Antibody Fv variants against a Rhizobiaceae mobile element protein

The starting design is a 223-residue antibody Fv modelled against a mobile element protein from Rhizobiaceae, where it sits across a helix and the neighbouring strands and loops. Nothing here is measured experimentally; all structures and binding effects are computational predictions.

Target sequence: MEAVTLVLTVCLLSAPERCQEEILRLEDTGSVTQCMFRSVMYIAAWSEQHPALRVKKWHCKLPDIGRTI

Starting design: VH: QVQLQESGPGLVKPSETLSLTCTVSGFSVSTSSVHWVRQAPGKGLEWLGVIYKSILKIYNTPFTSRLTISVDTSKNQFSLKLSSVTAADTAVYYCARAERGVFDHWGQGTLVTVSS VL: EIVLTQSPDFQSVTPKEKVTITCRASQSVYGQLHWYQQKPDQSPKLLIKHASTLESGIPSRFSGSGSGTDFTLTINSLEAEDAATYYCQQNFSSLYTFGQGTKLEIK

Predicted starting complex, target first:
């Protein structure tokens, strides 16, 4: 099973319609619920090192599979 | 005055784990971005990974299965472990602080040779 | 992965001449490109941040320009101490990358 991922949609401050996805693989987070709980801290840390970009939205996922239980 | 200093064994045998420590002063690993970068002899710089503010780790894609970066905030130390090493892992290893994604301070580097 | 390609790989240059090194990104990094100098047996040293901002303590003969995908480091009137390898680096992506390096030697 691959690690939980935090998917960020990030957009340029200078051109807010120009967006892309950044995929962060989280080795220390065991569940989507834990990822969602910690996500604000991860986003703040990431954003400080990418000052030209703003995180518009995010979600946590397991990268595998279409499993939905 | 910001300083970073790498330390660890200079010789590691193939298939073993390379283990390095970066001891820092003048700033805290818990509030900063500290990276590992390496340089094989005669080659360019290769980014290995980062820990942001001791909470978010990002590893370069080729290293995701072998690399572990960790931090000991009480000792102000940043650590690297690279498992299953080969001769291709022979390099000078640097730790570096980034400010807004820019490497403004570098350690002196430490050479690690992977050899039988 | 954002690939940074520098040109030239190597240049032998005469003191006092103007030297231009380029860095081309495989996609736009906008202004998130930085330049480092590495002299033999030394750690890299930051020269230029955010494409064009000179780091404190760096001689004014160094300058940077460009945005998007095409960036230039310029040394106006090269000095002997500028013999080194120069690297560009981007932090636009979560995965940082360096250019392959440009080595300058003095004729």

Numbering runs sequentially along each chain and follows no antibody scheme. Binder residues are marked VH or VL.

CDR-H2 lies along the target helix from Met41 to Gln49 and extends to target Leu24, Glu27 and Asp28. CDR-H1, CDR-H3 and CDR-L3 converge on the end of that helix, around target Gln49 and His50. VL also reaches the target strands at Leu12, Arg18, Gln20, Glu22 and Leu53. Each round makes one mutation in the current lead, the best design so far, which at first is the starting design.

Round 1 puts leucine in place of VL Phe92, in CDR-L3, and this variant is predicted to bind more tightly than the starting design. Phenylalanine rests against target Gln20 and Leu53, while leucine keeps only the Leu53 packing. A compact aliphatic side chain may fit this spot better than a ring. The variant becomes the current lead.

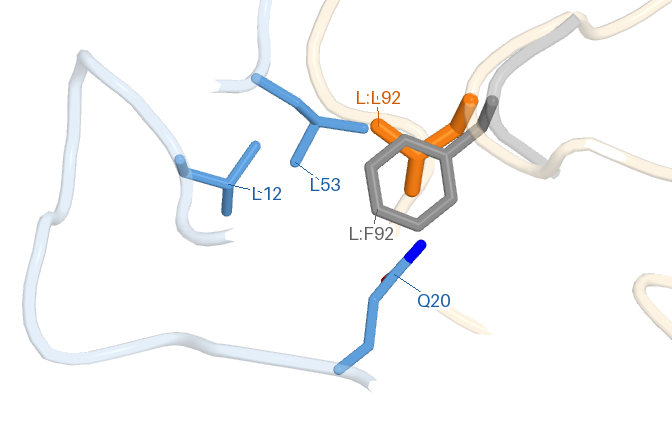
Leucine (orange) in place of VL Phe92 (gray), with target Leu12, Gln20 and Leu53 in blue. Here and below, any dashes link polar atoms that lie close in one sampled model; a bond that most other predictions lack is treated as absent in the text.

In round 2, the predicted outcome for phenylalanine in place of VL Tyr96, in CDR-L3, is a wash. Tyrosine only grazes target Gln49 and His50, and phenylalanine grazes His50, so the hydroxyl seems to add little. The current lead stays.

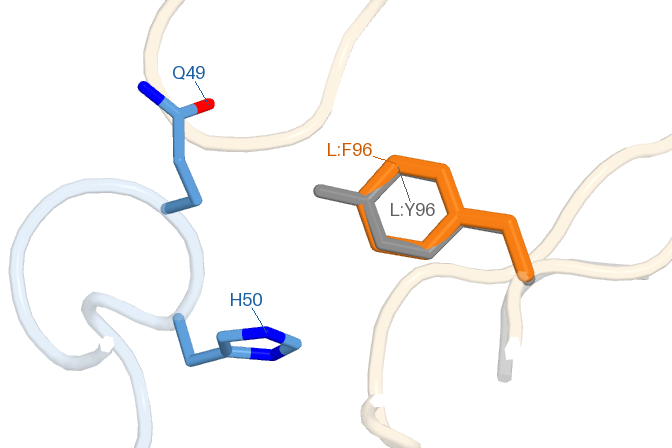
Phenylalanine in place of VL Tyr96, with target Gln49 and His50.

In round 3, methionine in place of VL Ser94, in CDR-L3, is predicted to lose heavily against the current lead. Serine hydrogen-bonds to target Glu22 and Trp46, and its backbone also bonds to Glu22. Methionine trades these bonds for contact with target Leu24, apparently a poor exchange at a polar site. Serine is kept.

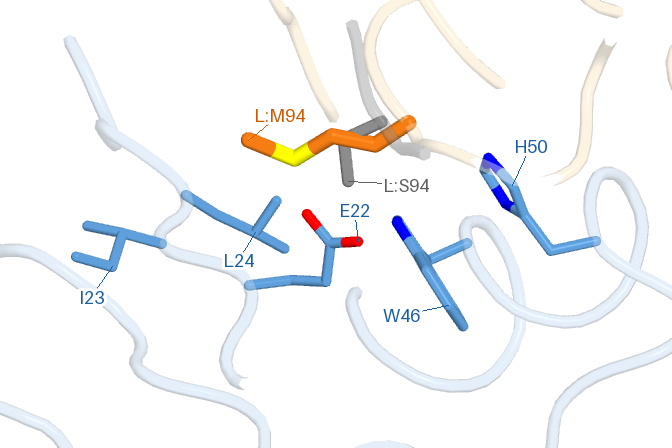
Methionine in place of VL Ser94, with target Glu22, Ile23, Leu24, Trp46 and His50.

In round 4, arginine in place of VL Leu92 produces far weaker predicted binding. Arginine keeps leucine's contact with target Leu53 and adds packing and a hydrogen bond to target Gln20, so the contacts alone do not explain the loss. A long, charged side chain may be costly beside that hydrophobic target residue. Leucine stays.

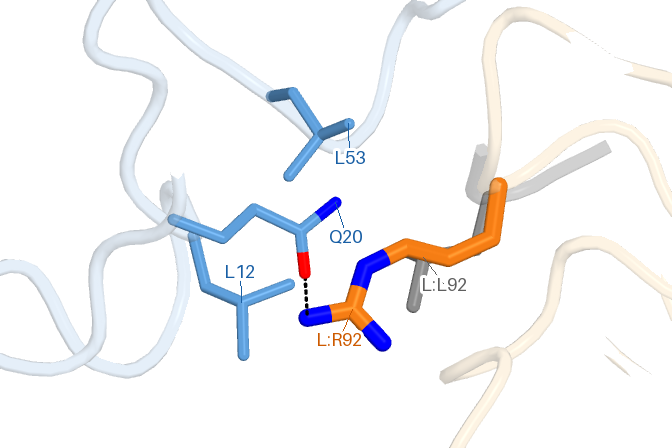
Arginine in place of VL Leu92, with target Leu12, Gln20 and Leu53.

Round 5 puts leucine in place of VL Tyr30, in CDR-L1, and computationally the variant compares very unfavorably with the current lead. Both side chains lie against target Leu12, and leucine also reaches target Leu53. Across the interface, however, VH Ser33 loses its packing against target Gln49, as does VH Tyr52 against target Trp46 and His50. VL Tyr30 may help set how the whole Fv sits, and it is retained.

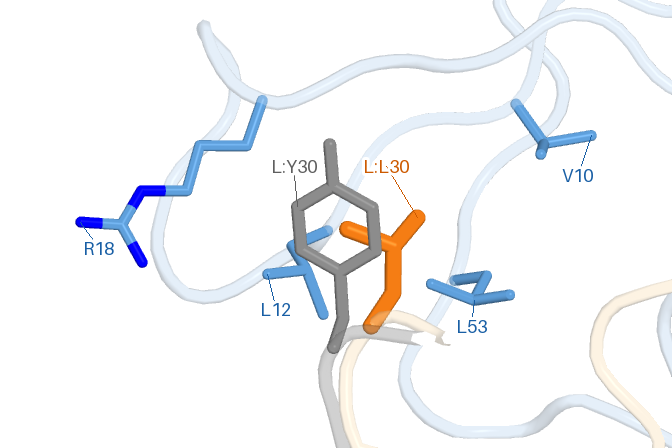
Leucine in place of VL Tyr30, with the old binder laid onto the new pose, beside target Val10, Leu12, Arg18 and Leu53.

Round 6 puts asparagine in place of VL Ser94, and this variant is predicted to bind less tightly than the current lead. Asparagine preserves the backbone bond to target Glu22 and the bond to target Trp46, and adds one to the backbone of target Ile23. Its side chain, though, merely rests against Glu22. Methionine also lacks serine's side-chain bond to this glutamate, which suggests that the small hydroxyl matters. Serine stays.

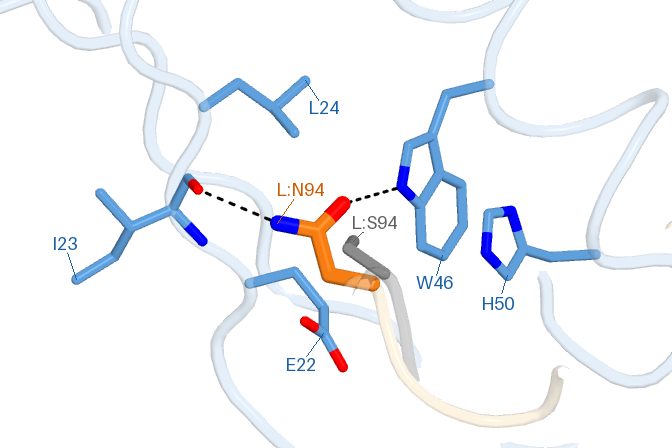
Asparagine in place of VL Ser94, with target Glu22, Ile23, Leu24, Trp46 and His50.

In round 7, the computed outcome for threonine in place of VH Ser33, in CDR-H1, is a wash. Threonine keeps the contact with target Gln49 and adds a hydrogen bond to it. Meanwhile VH Lys53 loses packing against target Ala45, and VH Leu56 against target Leu24 and Trp46, perhaps cancelling the benefit. The current lead is unchanged.

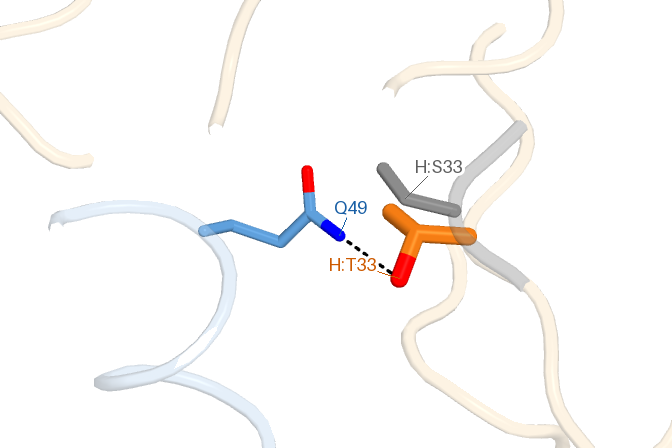
Threonine in place of VH Ser33, with target Gln49.

In round 8, threonine in place of VH Ala98, in CDR-H3, is predicted to win against the current lead. Alanine scarcely reaches target Gln49, whereas threonine hydrogen-bonds to it. The gain plausibly comes from giving the glutamine a polar partner with little extra bulk. The current lead now carries VH Thr98 along with VL Leu92.

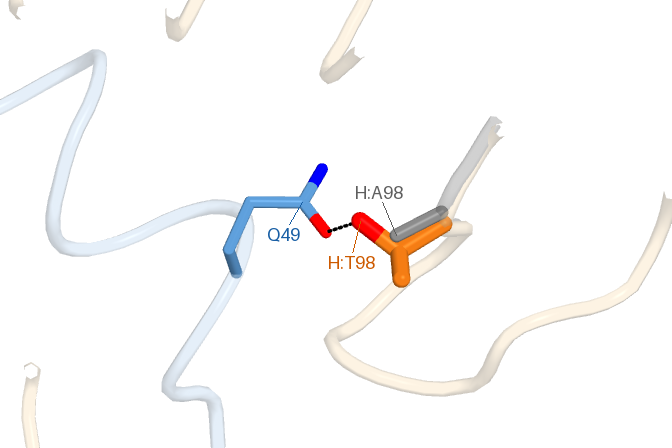
Threonine in place of VH Ala98, with target Gln49.

In round 9, alanine in place of VH Lys53, in CDR-H2, leaves predicted binding about the same. Lysine lies against target Ala45 and forms a salt bridge with target Glu48, while alanine only brushes Ala45. The bridge appears to be worth little, as is common where water competes for the charges. The current lead keeps lysine.

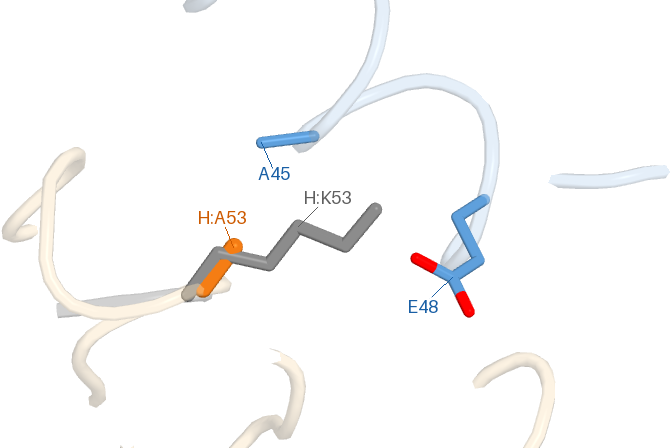
Alanine in place of VH Lys53, with target Ala45 and Glu48.

Round 10 puts leucine in place of VH Thr98, and computationally the variant compares unfavorably with the current lead. Leucine touches target Gln49 but cannot supply threonine's hydrogen bond. Some packing appears elsewhere, but VH Tyr52 loses its bond to target His50, and VH Lys57 its salt bridge to target Glu27. As with alanine, a nonpolar side chain seems the poorer partner for the glutamine. Threonine stays.

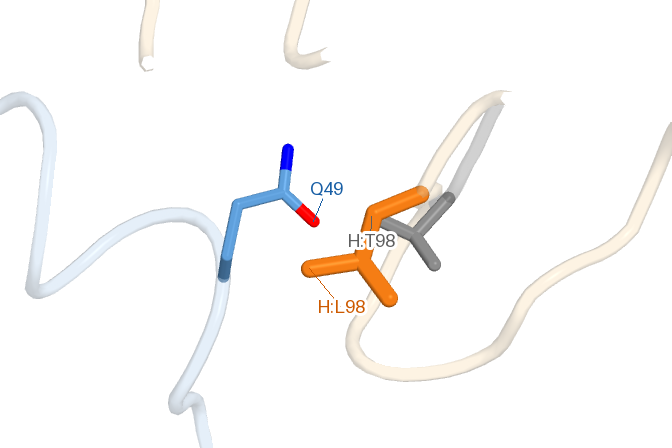
Leucine in place of VH Thr98, with target Gln49.

Round 11 puts aspartate in place of VH Leu56, in CDR-H2, and this variant is predicted to bind far less tightly than the current lead. Leucine nestles among target Leu24, Tyr42 and Trp46, of which aspartate retains only Tyr42. The mutation probably leaves this hydrophobic patch underfilled while pressing a charge against it. Leucine is kept.

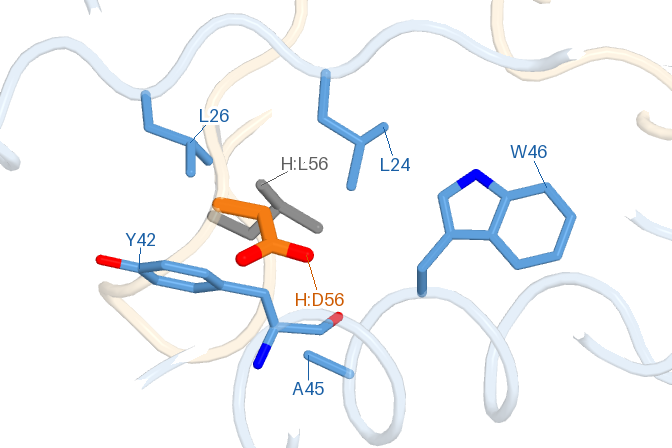
Aspartate in place of VH Leu56, with target Leu24, Leu26, Tyr42, Ala45 and Trp46.

In round 12, the predicted outcome for leucine in place of VH Ser33 is a large loss. Both residues contact target Gln49, but with leucine present, VH Tyr52 loses its packing against target Trp46 and Gln49 and its hydrogen bond to target His50. Since threonine is tolerated here, the likely problem is extra bulk displacing that tyrosine. Serine stays.

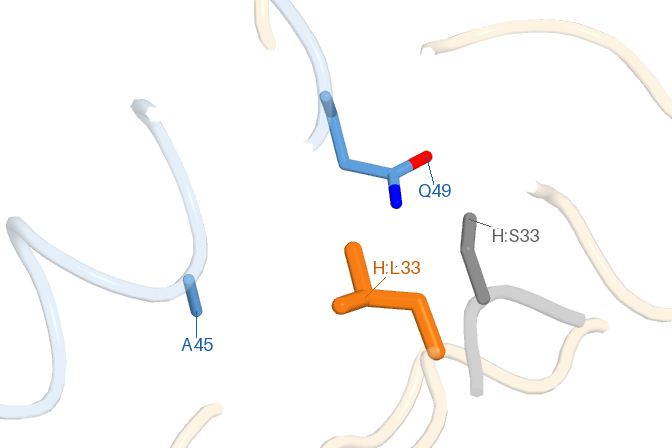
Leucine in place of VH Ser33, with target Ala45 and Gln49.

Round 13 again puts phenylalanine in place of VL Tyr96, now alongside VH Thr98, and it is predicted to tie with the current lead. In this background either ring rests against target His50, again suggesting that the hydroxyl is dispensable. Tyrosine is retained.

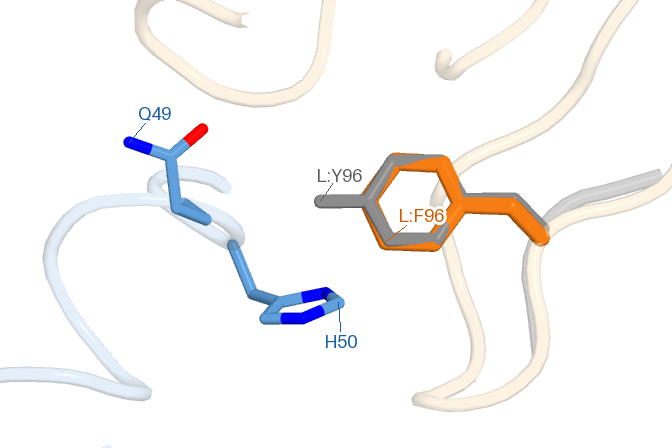
Phenylalanine in place of VL Tyr96, beside target Gln49 and His50.

In round 14, asparagine in place of VH Thr31, in CDR-H1, produces essentially unaltered predicted binding. Threonine only skims target Glu48 and asparagine makes no lasting target contact, so little seems to be at stake at this edge. The current lead stays.

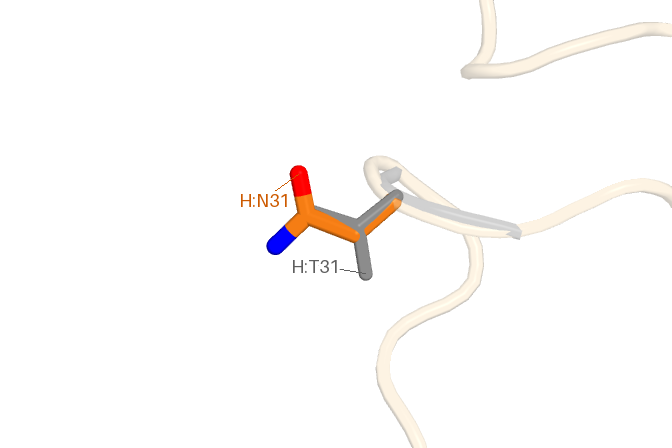
Asparagine in place of VH Thr31, with no target residue close enough to be drawn.

Round 15 puts tyrosine in place of VH Leu56, and computationally the variant fares far worse than the current lead. The new ring meets target Ala45 and gives up leucine's contacts with target Leu24, Tyr42 and Trp46. VH Tyr52 also loses its packing against Trp46 and its bond to target His50. Together with aspartate, this suggests that the patch selects for size and shape as well as hydrophobicity. Leucine stays.

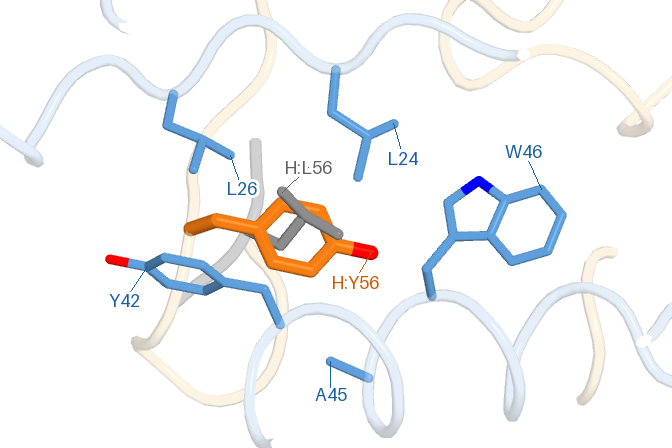
Tyrosine in place of VH Leu56, with target Leu24, Leu26, Tyr42, Ala45 and Trp46.

Round 16 puts lysine in place of VH Ile55, in CDR-H2, and this variant is predicted to bind less tightly than the current lead. Isoleucine covers target Met41, Tyr42 and Ala45, whereas lysine finds no stable contact. VH Ser54 picks up Met41 and Tyr42, but apparently cannot replace a hydrophobic side chain on this face of the helix. Isoleucine is kept.

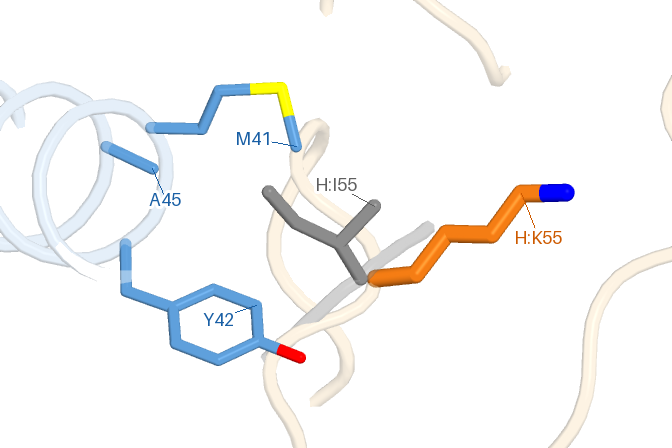
Lysine in place of VH Ile55, with target Met41, Tyr42 and Ala45.

In round 17, the predicted outcome for glutamate in place of VL Gln32, in CDR-L1, is a wash. The similarly shaped side chains both sit against target Ala52, and the added charge seems to matter little. The mutation is not carried forward.

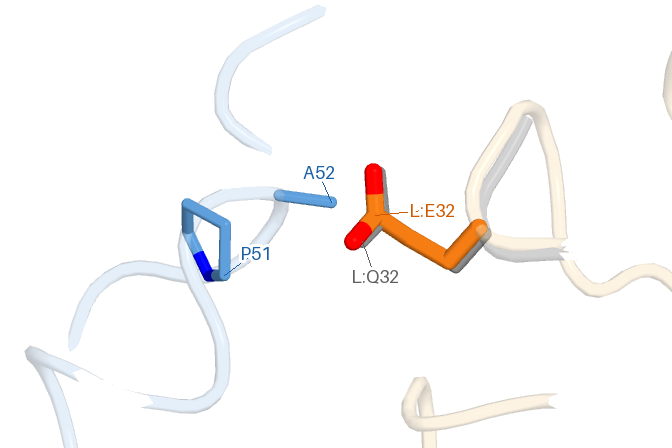
Glutamate in place of VL Gln32, with target Pro51 and Ala52.

The best design overall carries leucine in place of VL Phe92 and threonine in place of VH Ala98. It is predicted to bind far better than the starting design, and its interface is modelled with confidence.

Final design: VH: QVQLQESGPGLVKPSETLSLTCTVSGFSVSTSSVHWVRQAPGKGLEWLGVIYKSILKIYNTPFTSRLTISVDTSKNQFSLKLSSVTAADTAVYYCARTERGVFDHWGQGTLVTVSS VL: EIVLTQSPDFQSVTPKEKVTITCRASQSVYGQLHWYQQKPDQSPKLLIKHASTLESGIPSRFSGSGSGTDFTLTINSLEAEDAATYYCQQNLSSLYTFGQGTKLEIK

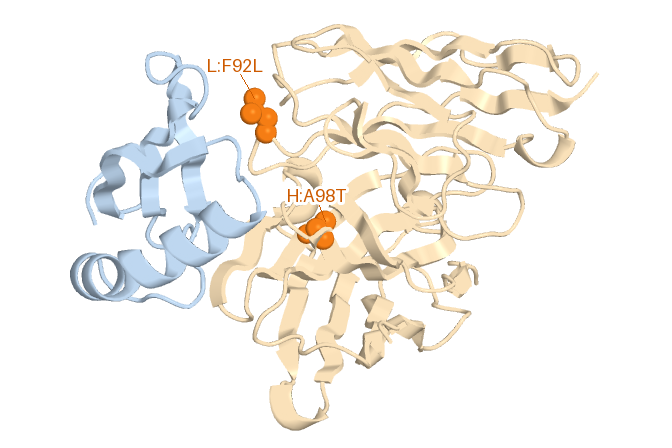
The whole final complex, with the target in pale blue, the binder in pale orange and the side chains that differ from the start as orange spheres.

Against this target, the predictions favor aliphatic side chains on the hydrophobic patches: VH Ile55 on the helix face, VH Leu56 among target Leu24, Tyr42 and Trp46, and VL Leu92 against target Leu53. At the polar sites they favor small hydroxyl residues, with VH Thr98 bonding to target Gln49 and VL Ser94 to target Glu22 and Trp46. They also favor keeping VL Tyr30, and serine or threonine at VH position 33. VH Tyr52 is never mutated, but several large predicted losses coincide with disruption of its contacts to target Trp46 and His50, so it seems worth preserving.

VH Thr31, VH Lys53, VL Gln32 and VL Tyr96 tolerate the substitutions tried. The predictions argue against placing charge on the hydrophobic patches, adding much bulk at VH positions 33 and 56 or VL position 94, and exchanging the hydroxyl bonds to target Glu22 and Gln49 for simple packing.